# Changing a nanobody against steroid delta-isomerase

The target is steroid delta-isomerase from Nocardioides.

Target sequence: MGASRETILETIQKYVDLVATGSSADVVALYADGATLEDPVGSDVLTTREQIASFYGTLDGLEQSGRLLFARVAGNEAAFSFELATKAGDQTFTLAPIDVMTFDDDGRITSMRAFWSGEDMAVS

Starting nanobody sequence, numbered sequentially rather than by an antibody scheme: QVQLVESGGGLVQAGGSLRLSCAASGSTSRIVGMGWYRQAPGKQREVVATSTSNGTTDYADSVKGRFTISRDNDKNTVDLQMNNLKPEDTADYYCRAVKWTSSVNLYEYWGQGTQVTVSS

Here is the predicted structure of the unmutated complex.
């Protein structure tokens, strides 16, 4: 019995909100034990909770805003995109990656792969 | 880690020219922007010129038409050609690079600076 579509969509929205304005610890709490993280796709895959916590820990101190653009759920998997805007000095830098996630029966993230490259970056 | 090294500063007479150069080394993939900032004694640091990886440039009003920023994305360098220099341009000039370190993390890197003195 997998997580419901509603639970998966709630987790996705929570992820976007927490990445933008929450604490890194709250983002890490969305992940299941034994989960993997590959961001961007093609980089080293993180396989421990300690690695995932270190990865998100750099969020604490950034001034960001985010919004979910679209999501597609299929079984216990989803693909979604969100727009993240991060302030650095007098500029705002924007990225809208496409994330692909899998979920366990409780709706926790078991894998995350983020699709983006330098050509996807914007500034204003 | 990204390390930035500025060069090209010095003493020049008003009306003269200087070219500043900044080289990024280390983990330089996904640098989205590079630029030049300056700080005169007793003043706040201010933007001079910026260049993004997609080719967009921007200039402070006080330097438009006199300064030109150029960026080489393959070499991760950014140069500032400064023409028709004025005493008011006297400052420490700093290189800045901005990098997406992941889909959710953005980092700023700064160089040590290079001094430009414009004498009247």
């Amino acid at each position: 019995m997998g997580a419901s579509r509603e639970t998966i969509l709630e987790t996705i929205q929570k992820y976007v909100d927490l990445v933008a304005t929450g604490s890194s610890a709250d983002v890490v709490a969305l992940y299941a034990d034994g989960a993997t993280l590959e961001d961007p796709v093609g980089s080293d895959v993180l396989t421990t909770r300690e690695q995932i916590a270190s990865f998100y820990g750099t969020l604490d101190g950034l001034e960001q805003s985010g919004r979910l653009l679209f999501a597609r759920v299929a079984g216990n998997e989803a693909a979604f995109s969100f727009e993240l805007a991060t302030k650095a000095g007098d500029q705002t830098f924007t990225l809208a990656p496409i994330d692909v996630m899998t979920f366990d029966d409780d709706g926790r993230i078991t894998s995350m792969r983020a699709f983006w490259s330098g050509e996807d970056m914007a500034v204003s | 880690q990204v390390q930035l090294v500025e060069s090209g500063g010095g003493l020049v007479q008003a009306g003269g020219s200087l070219r500043l150069s900044c080289a990024a080394s280390g983990s330089t993939s996904r640098i989205v922007g590079m630029g030049w900032y300056r700080q005169a004694p007793g003043k706040q640091r201010e933007v001079v010129a910026t260049s993004t990886s997609n080719g967009t440039t921007d200039y402070a009003d006080s330097v438009k038409g006199r300064f030109t920023i150029s960026r080489d994305n393959d070499k991760n360098t950014v140069d500032l050609q400064m023409n028709n220099l004025k005493p008011e341009d006297t400052a420490d000039y700093y290189c800045r690079a901005v990098k997406w370190t992941s889909s959710v993390n953005l980092y700023e890197y700064w160089g040590q600076g290079t001094q430009v003195t414009v004498s009247s």

All structures and binding outcomes here are computed predictions, not laboratory measurements.

## Design 1

Problem: Is R30F + S103W + L106S deleterious to binding?

Solution: Yes, it is predicted to be severely deleterious. In the starting binder, R30 rests against target P40 and W116, S103 hydrogen-bonds to target D39, and L106 covers target T86 and F93. The variant cannot be placed reliably, so its contacts cannot identify the harmful change. The starting sequence remains the working design.

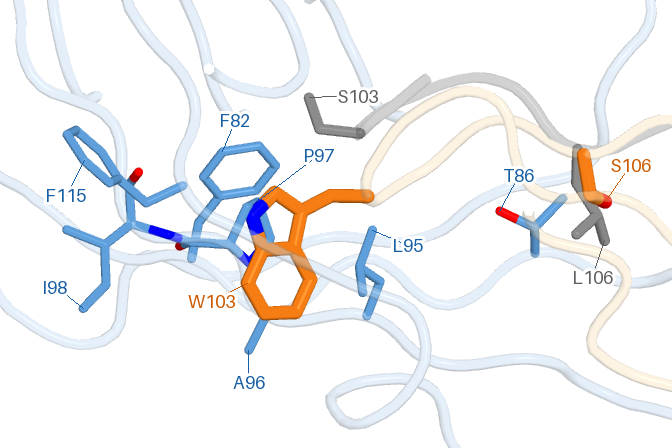
S103W and L106S laid onto the starting pose near target T86, L95 and P97, with old side chains gray, new ones orange and target residues blue. In every panel, a dashed line is a polar contact in that particular model; the description keeps to bonds found in a majority of the models.

## Design 2

Problem: What does R30Y do to binding?

Solution: It leaves predicted binding about the same. In CDR1, tyrosine keeps arginine's contacts with target P40 and W116 and adds S117, suggesting that this patch does not require a positive charge. The change is not kept.

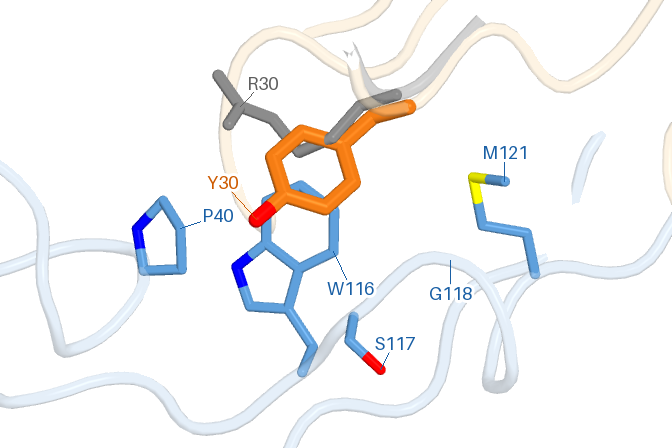
R30Y beside target P40, W116 and S117.

## Design 3

Problem: Is N105G likely to make the binder stickier?

Solution: No, predicted stickiness is essentially unchanged. N105 in CDR3 hydrogen-bonds to target T58 and the F55 backbone, whereas glycine only grazes T58 and L62. Those bonds may be worth little more than the bonds to water they replace. The working design keeps N105.

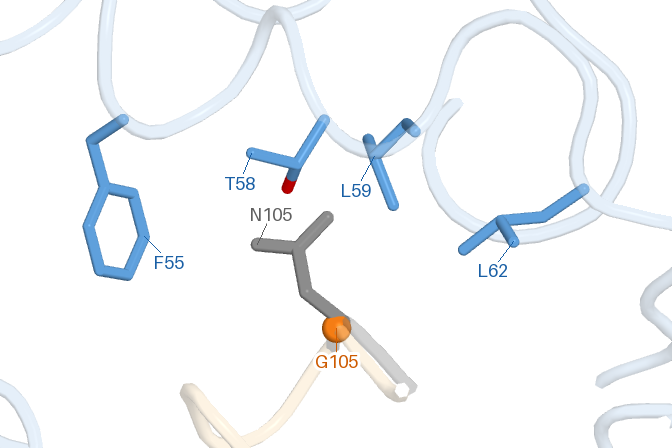
N105G beside target F55, T58 and L62.

## Design 4

Problem: Does V32H + S103A + V104Y make this a weaker binder?

Solution: Yes, it is predicted to be far weaker and is discarded. Binder V32 lies against target F93 and M121, while binder V104 sits among target V19, Y56, L59 and L84. Tyrosine might crowd that pocket, and S103A removes a hydroxyl that can bond to target D39. With no dependable model of the complex, both explanations are conjecture.

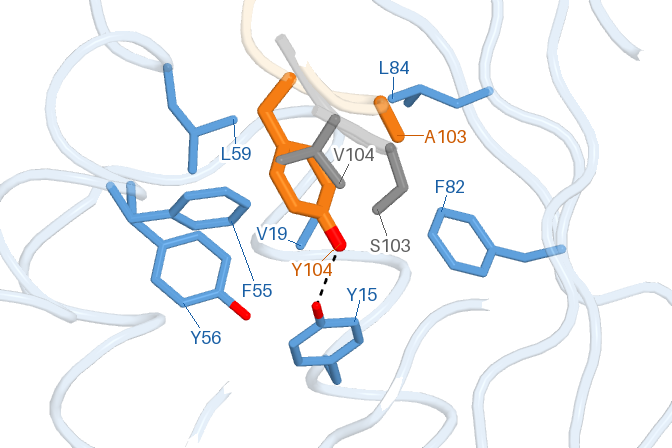
V104Y and S103A near target V19, Y56, L59 and L84.

## Design 5

Problem: Does T50D + S53N + S103N weaken the interaction?

Solution: Yes, the predicted interaction weakens greatly, and the changes are dropped. Binder N103 keeps the backbone hydrogen bond to target D39 but trades serine's other bond to D39 for one to target D99. In CDR2, D50 gains a bond to target Q91, and N53, like serine, only brushes target G118. The lost D39 bond may matter, as may the cost of stripping water from D50, but neither is isolated.

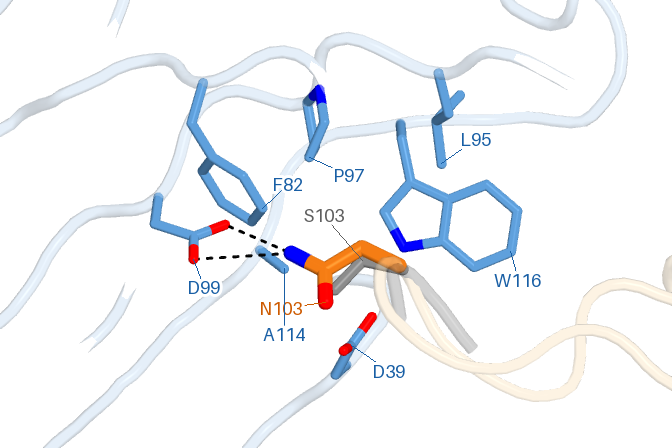
S103N among target D39, P97, D99 and W116.

## Design 6

Problem: Could W100R weaken the interaction?

Solution: Unlikely; it is predicted to strengthen it. In CDR3, arginine retains tryptophan's packing against target L95, W116 and M121 but gives up that against F93 and T94. The backbone of binder V104 gains a hydrogen bond to target Q64, so perhaps a more flexible side chain lets the loop settle better. W100R enters the working design.

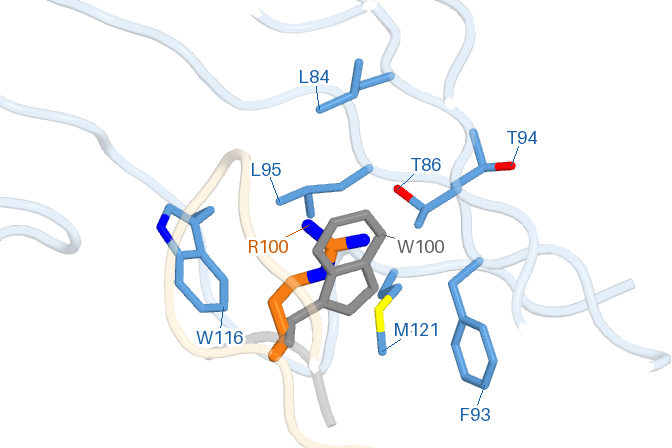
W100R beside target F93, L95, W116 and M121.

## Design 7

Problem: Is V32A + G33L + V104I deleterious to binding?

Solution: No, it is predicted to be advantageous. Binder A32 still meets target F93 and M121, and L33 reaches target Q91 and F93 where glycine had no lasting contact. Binder I104 adds target F55, though it loses F82 and the Q64 bond. Added nonpolar packing plausibly outweighs the losses, but no single change can take the credit. All three are carried forward.

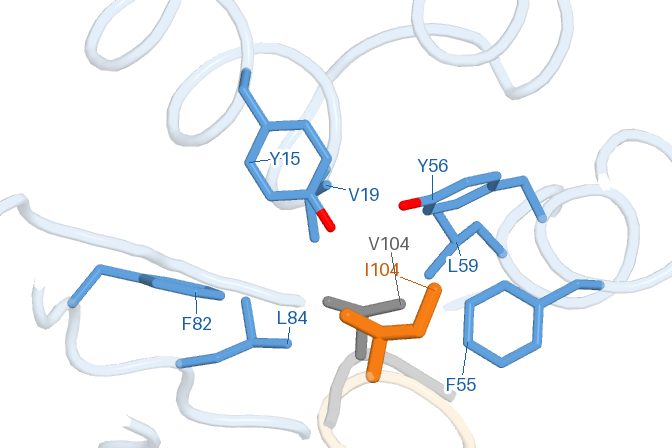
V104I among target V19, F55, Y56, L59 and L84.

## Design 8

Problem: What does L33H + S102P + I104L do to binding?

Solution: It sharply impairs predicted binding and is set aside. Beforehand, binder L33 meets target Q91 and F93, while binder S102 and I104 both touch target F55. No trustworthy arrangement emerges afterward. Histidine's polarity, proline's rigid backbone or leucine's different branching could each be responsible.

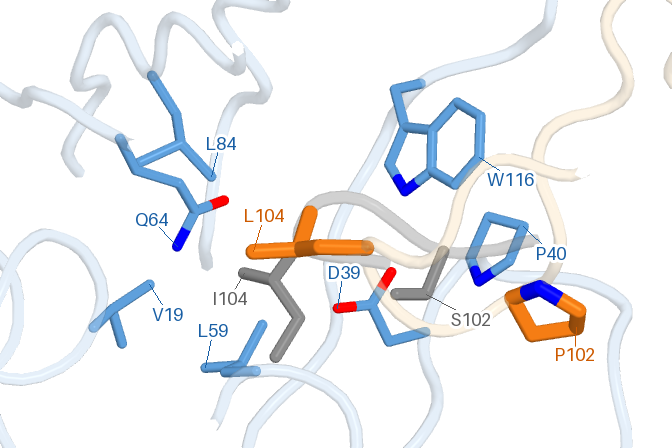
I104L and S102P near target V19, D39, L59 and L84.

## Design 9

Problem: Is S53Y likely to make the binder stickier?

Solution: No, it is expected to be about as sticky. Serine in CDR2 only skims target G118 and M121; tyrosine lies against both and E119, whose backbone also gains a bond from binder N54. Extra contact here apparently brings little net benefit, and S53 stays.

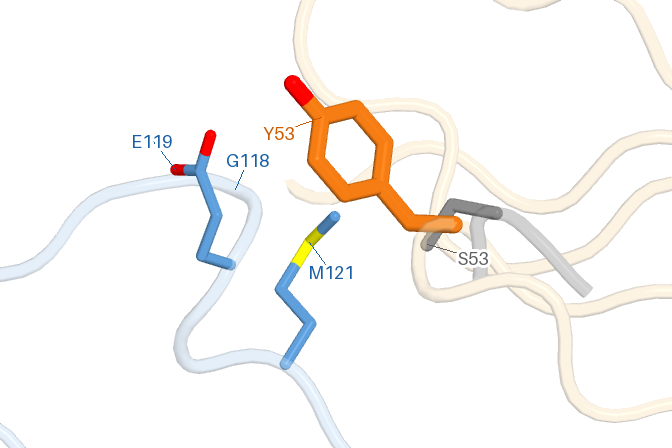
S53Y beside target G118, E119 and M121.

## Design 10

Problem: Does R30K + R100A + Y107V make this a weaker binder?

Solution: Yes, it is predicted to be weaker and is not adopted. Binder A100 keeps target W116 but loses L95, M121 and a hydrogen bond that arginine makes to the F93 backbone in the working design. Binder K30 still reaches target W116, and Y107 had little contact to lose, so shortening R100 is the likeliest cause.

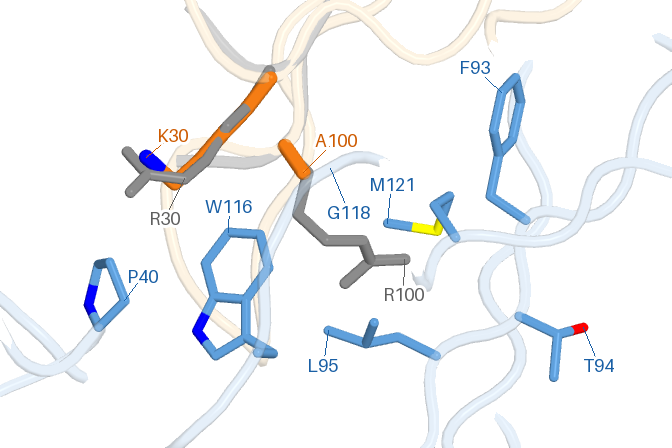
R100A and R30K near target P40, L95, W116 and M121.

## Design 11

Problem: Does A32L + L106F + Y107Q weaken the interaction?

Solution: Yes, the computed interaction is much weaker. Binder L32 and F106 keep their predecessors' partners and add target V123 and A88 respectively, while Q107 makes no stable contact. Binder R96 loses its bond to the target A88 backbone. The larger side chains may crowd the area around target F93, which both touch. The working design stands.

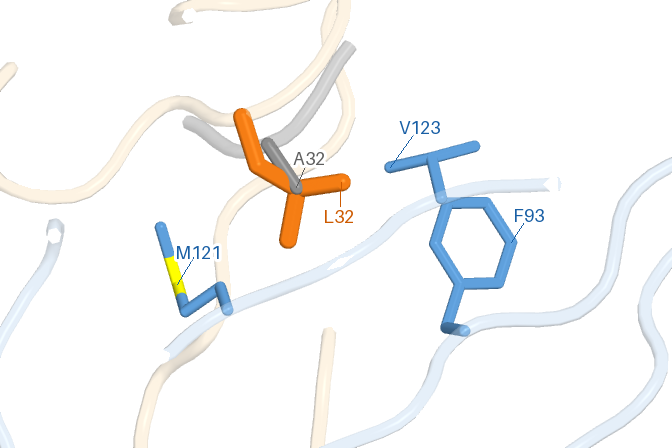
A32L beside target F93, M121 and V123.

## Design 12

Problem: Could L106A weaken the interaction?

Solution: Yes, it is predicted to weaken it greatly. Leucine spans target T86 and F93, whereas alanine reaches only T86. Nearby, binder I104 loses target L84 and binder L33 loses target Q91. Because this change comes alone, it is good evidence that nonpolar bulk here matters, probably by covering the target's F93 ring. L106 is retained.

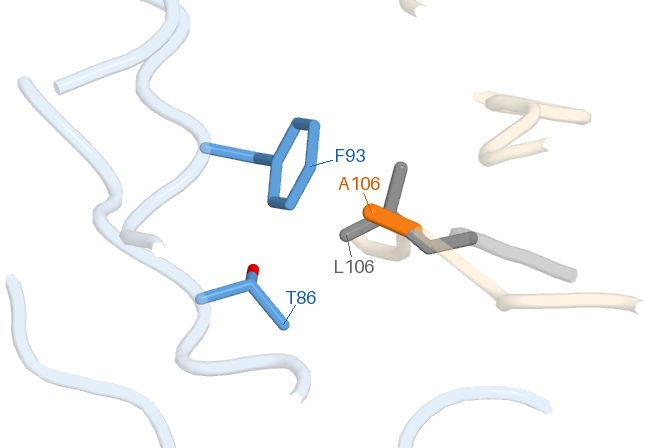
L106A beside target T86 and F93.

## Design 13

Problem: Is R30E + L33G + R96K deleterious to binding?

Solution: Yes, the prediction is strongly deleterious, and none is kept. Binder E30 loses arginine's contact with target W116, and G33 gives up target Q91 and F93. Binder K96 still bonds to target Q91 but no longer to the A88 backbone, perhaps because lysine lacks arginine's broad, forked tip. Each change removes something, so the blame cannot be divided.

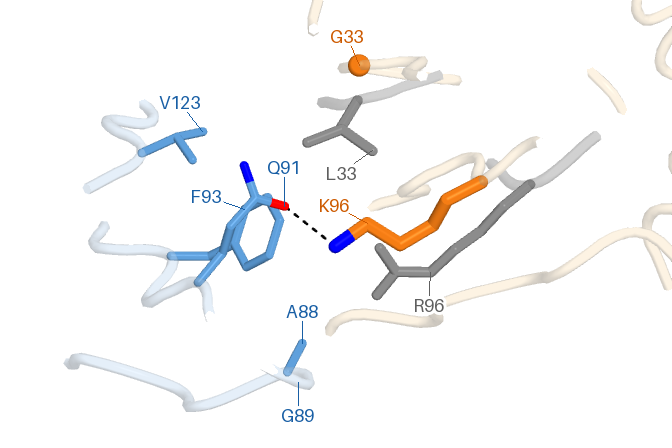
R96K and L33G near target A88, Q91 and F93.

## Design 14

Problem: What does R100S + T101S + I104R do to binding?

Solution: It impairs predicted binding and is discarded. Binder R104 forms salt bridges with target D39 and D99 and a hydrogen bond to Y15, but loses isoleucine's contacts with V19 and Y56. Binder S100 keeps only target W116, and position 101 makes little contact either way. The new bonds may not repay the lost packing and the cost of burying a charge.

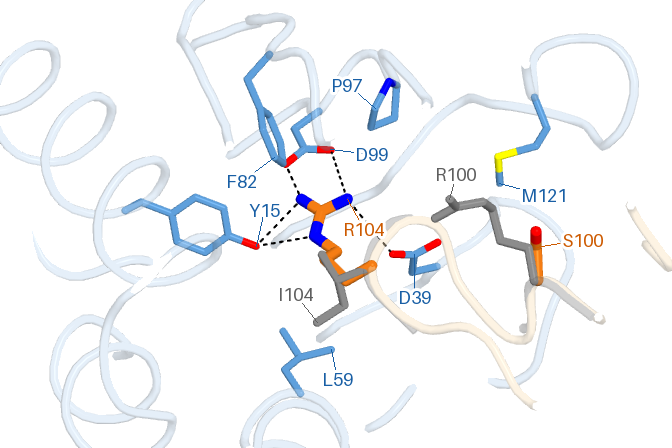
I104R and R100S near target Y15, D39, D99 and M121.

## Design 15

Problem: Is R30Y + L106I + Y107R likely to make the binder stickier?

Solution: Yes, it is predicted to be stickier. Binder Y30 extends from target W116 to P40, S117 and G118, I106 preserves contact with target T86 and F93, and R107 has no steady partner. Binder I104 also gains target F82, and N105 engages target T58 more fully. R30Y alone was neutral earlier, so the gain may depend on its companions or the altered background. All three join the working design.

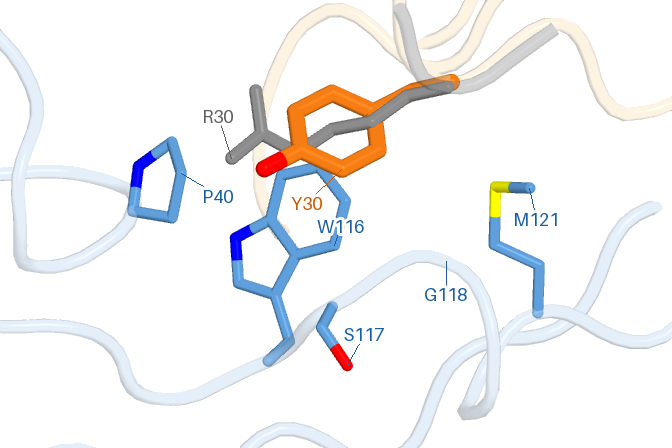
R30Y beside target P40, W116, S117 and G118.

## Design 16

Problem: Does S53V + S102K + I104W make this a weaker binder?

Solution: Yes, it is predicted to be far weaker and is rejected. Binder V53 firms up contact with target M121, and K102 still meets target F55. Binder W104 exchanges target F82 and L84 for T58 and L62, while N105 loses part of its hold on target T58. Tryptophan may be too large to sit where isoleucine does, though it is not tested alone.

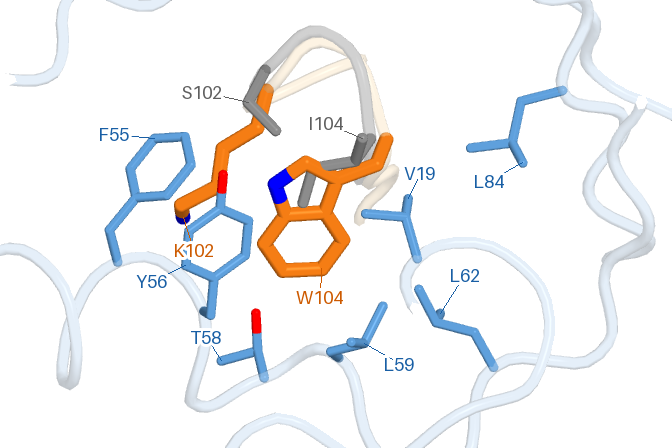
I104W and S102K near target F55, T58, L62 and L84.

## What this target wants

The best overall is design 15, predicted to bind far better than the start, with a confidently modelled interface. It carries R30Y + V32A + G33L + W100R + V104I + L106I + Y107R.

Final sequence: QVQLVESGGGLVQAGGSLRLSCAASGSTSYIALMGWYRQAPGKQREVVATSTSNGTTDYADSVKGRFTISRDNDKNTVDLQMNNLKPEDTADYYCRAVKRTSSINIREYWGQGTQVTVSS

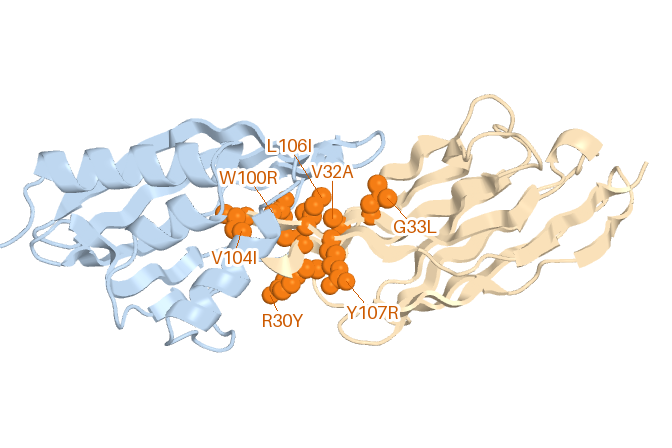
The final complex, with the target pale blue, the binder pale orange and side chains that differ from the start as orange spheres.

The predictions favor an interface led by CDR3. Binder position 104 suits isoleucine or valine in the pocket lined by target V19, Y56, L59 and L84. Binder position 106 wants leucine or isoleucine against target T86 and F93, with binder A32, L33 and V98 also covering that aromatic ring.

At binder position 100, arginine is favored over tryptophan, lying along target L95, W116 and M121. On less direct evidence, the predictions favor keeping binder S103 bonded to target D39, binder R96 bonded to target A88 and Q91, and tyrosine or arginine at binder position 30 against target W116. Binder positions 53 and 105 each tolerate a very different side chain.

The clearest thing to avoid in the binder is alanine at 106. Aromatics, arginine or leucine at 104, replacements for S103 or L33, and small residues at 100 are also suspect, although they appear only in combinations. Extra contacts alone do not guarantee better predicted binding.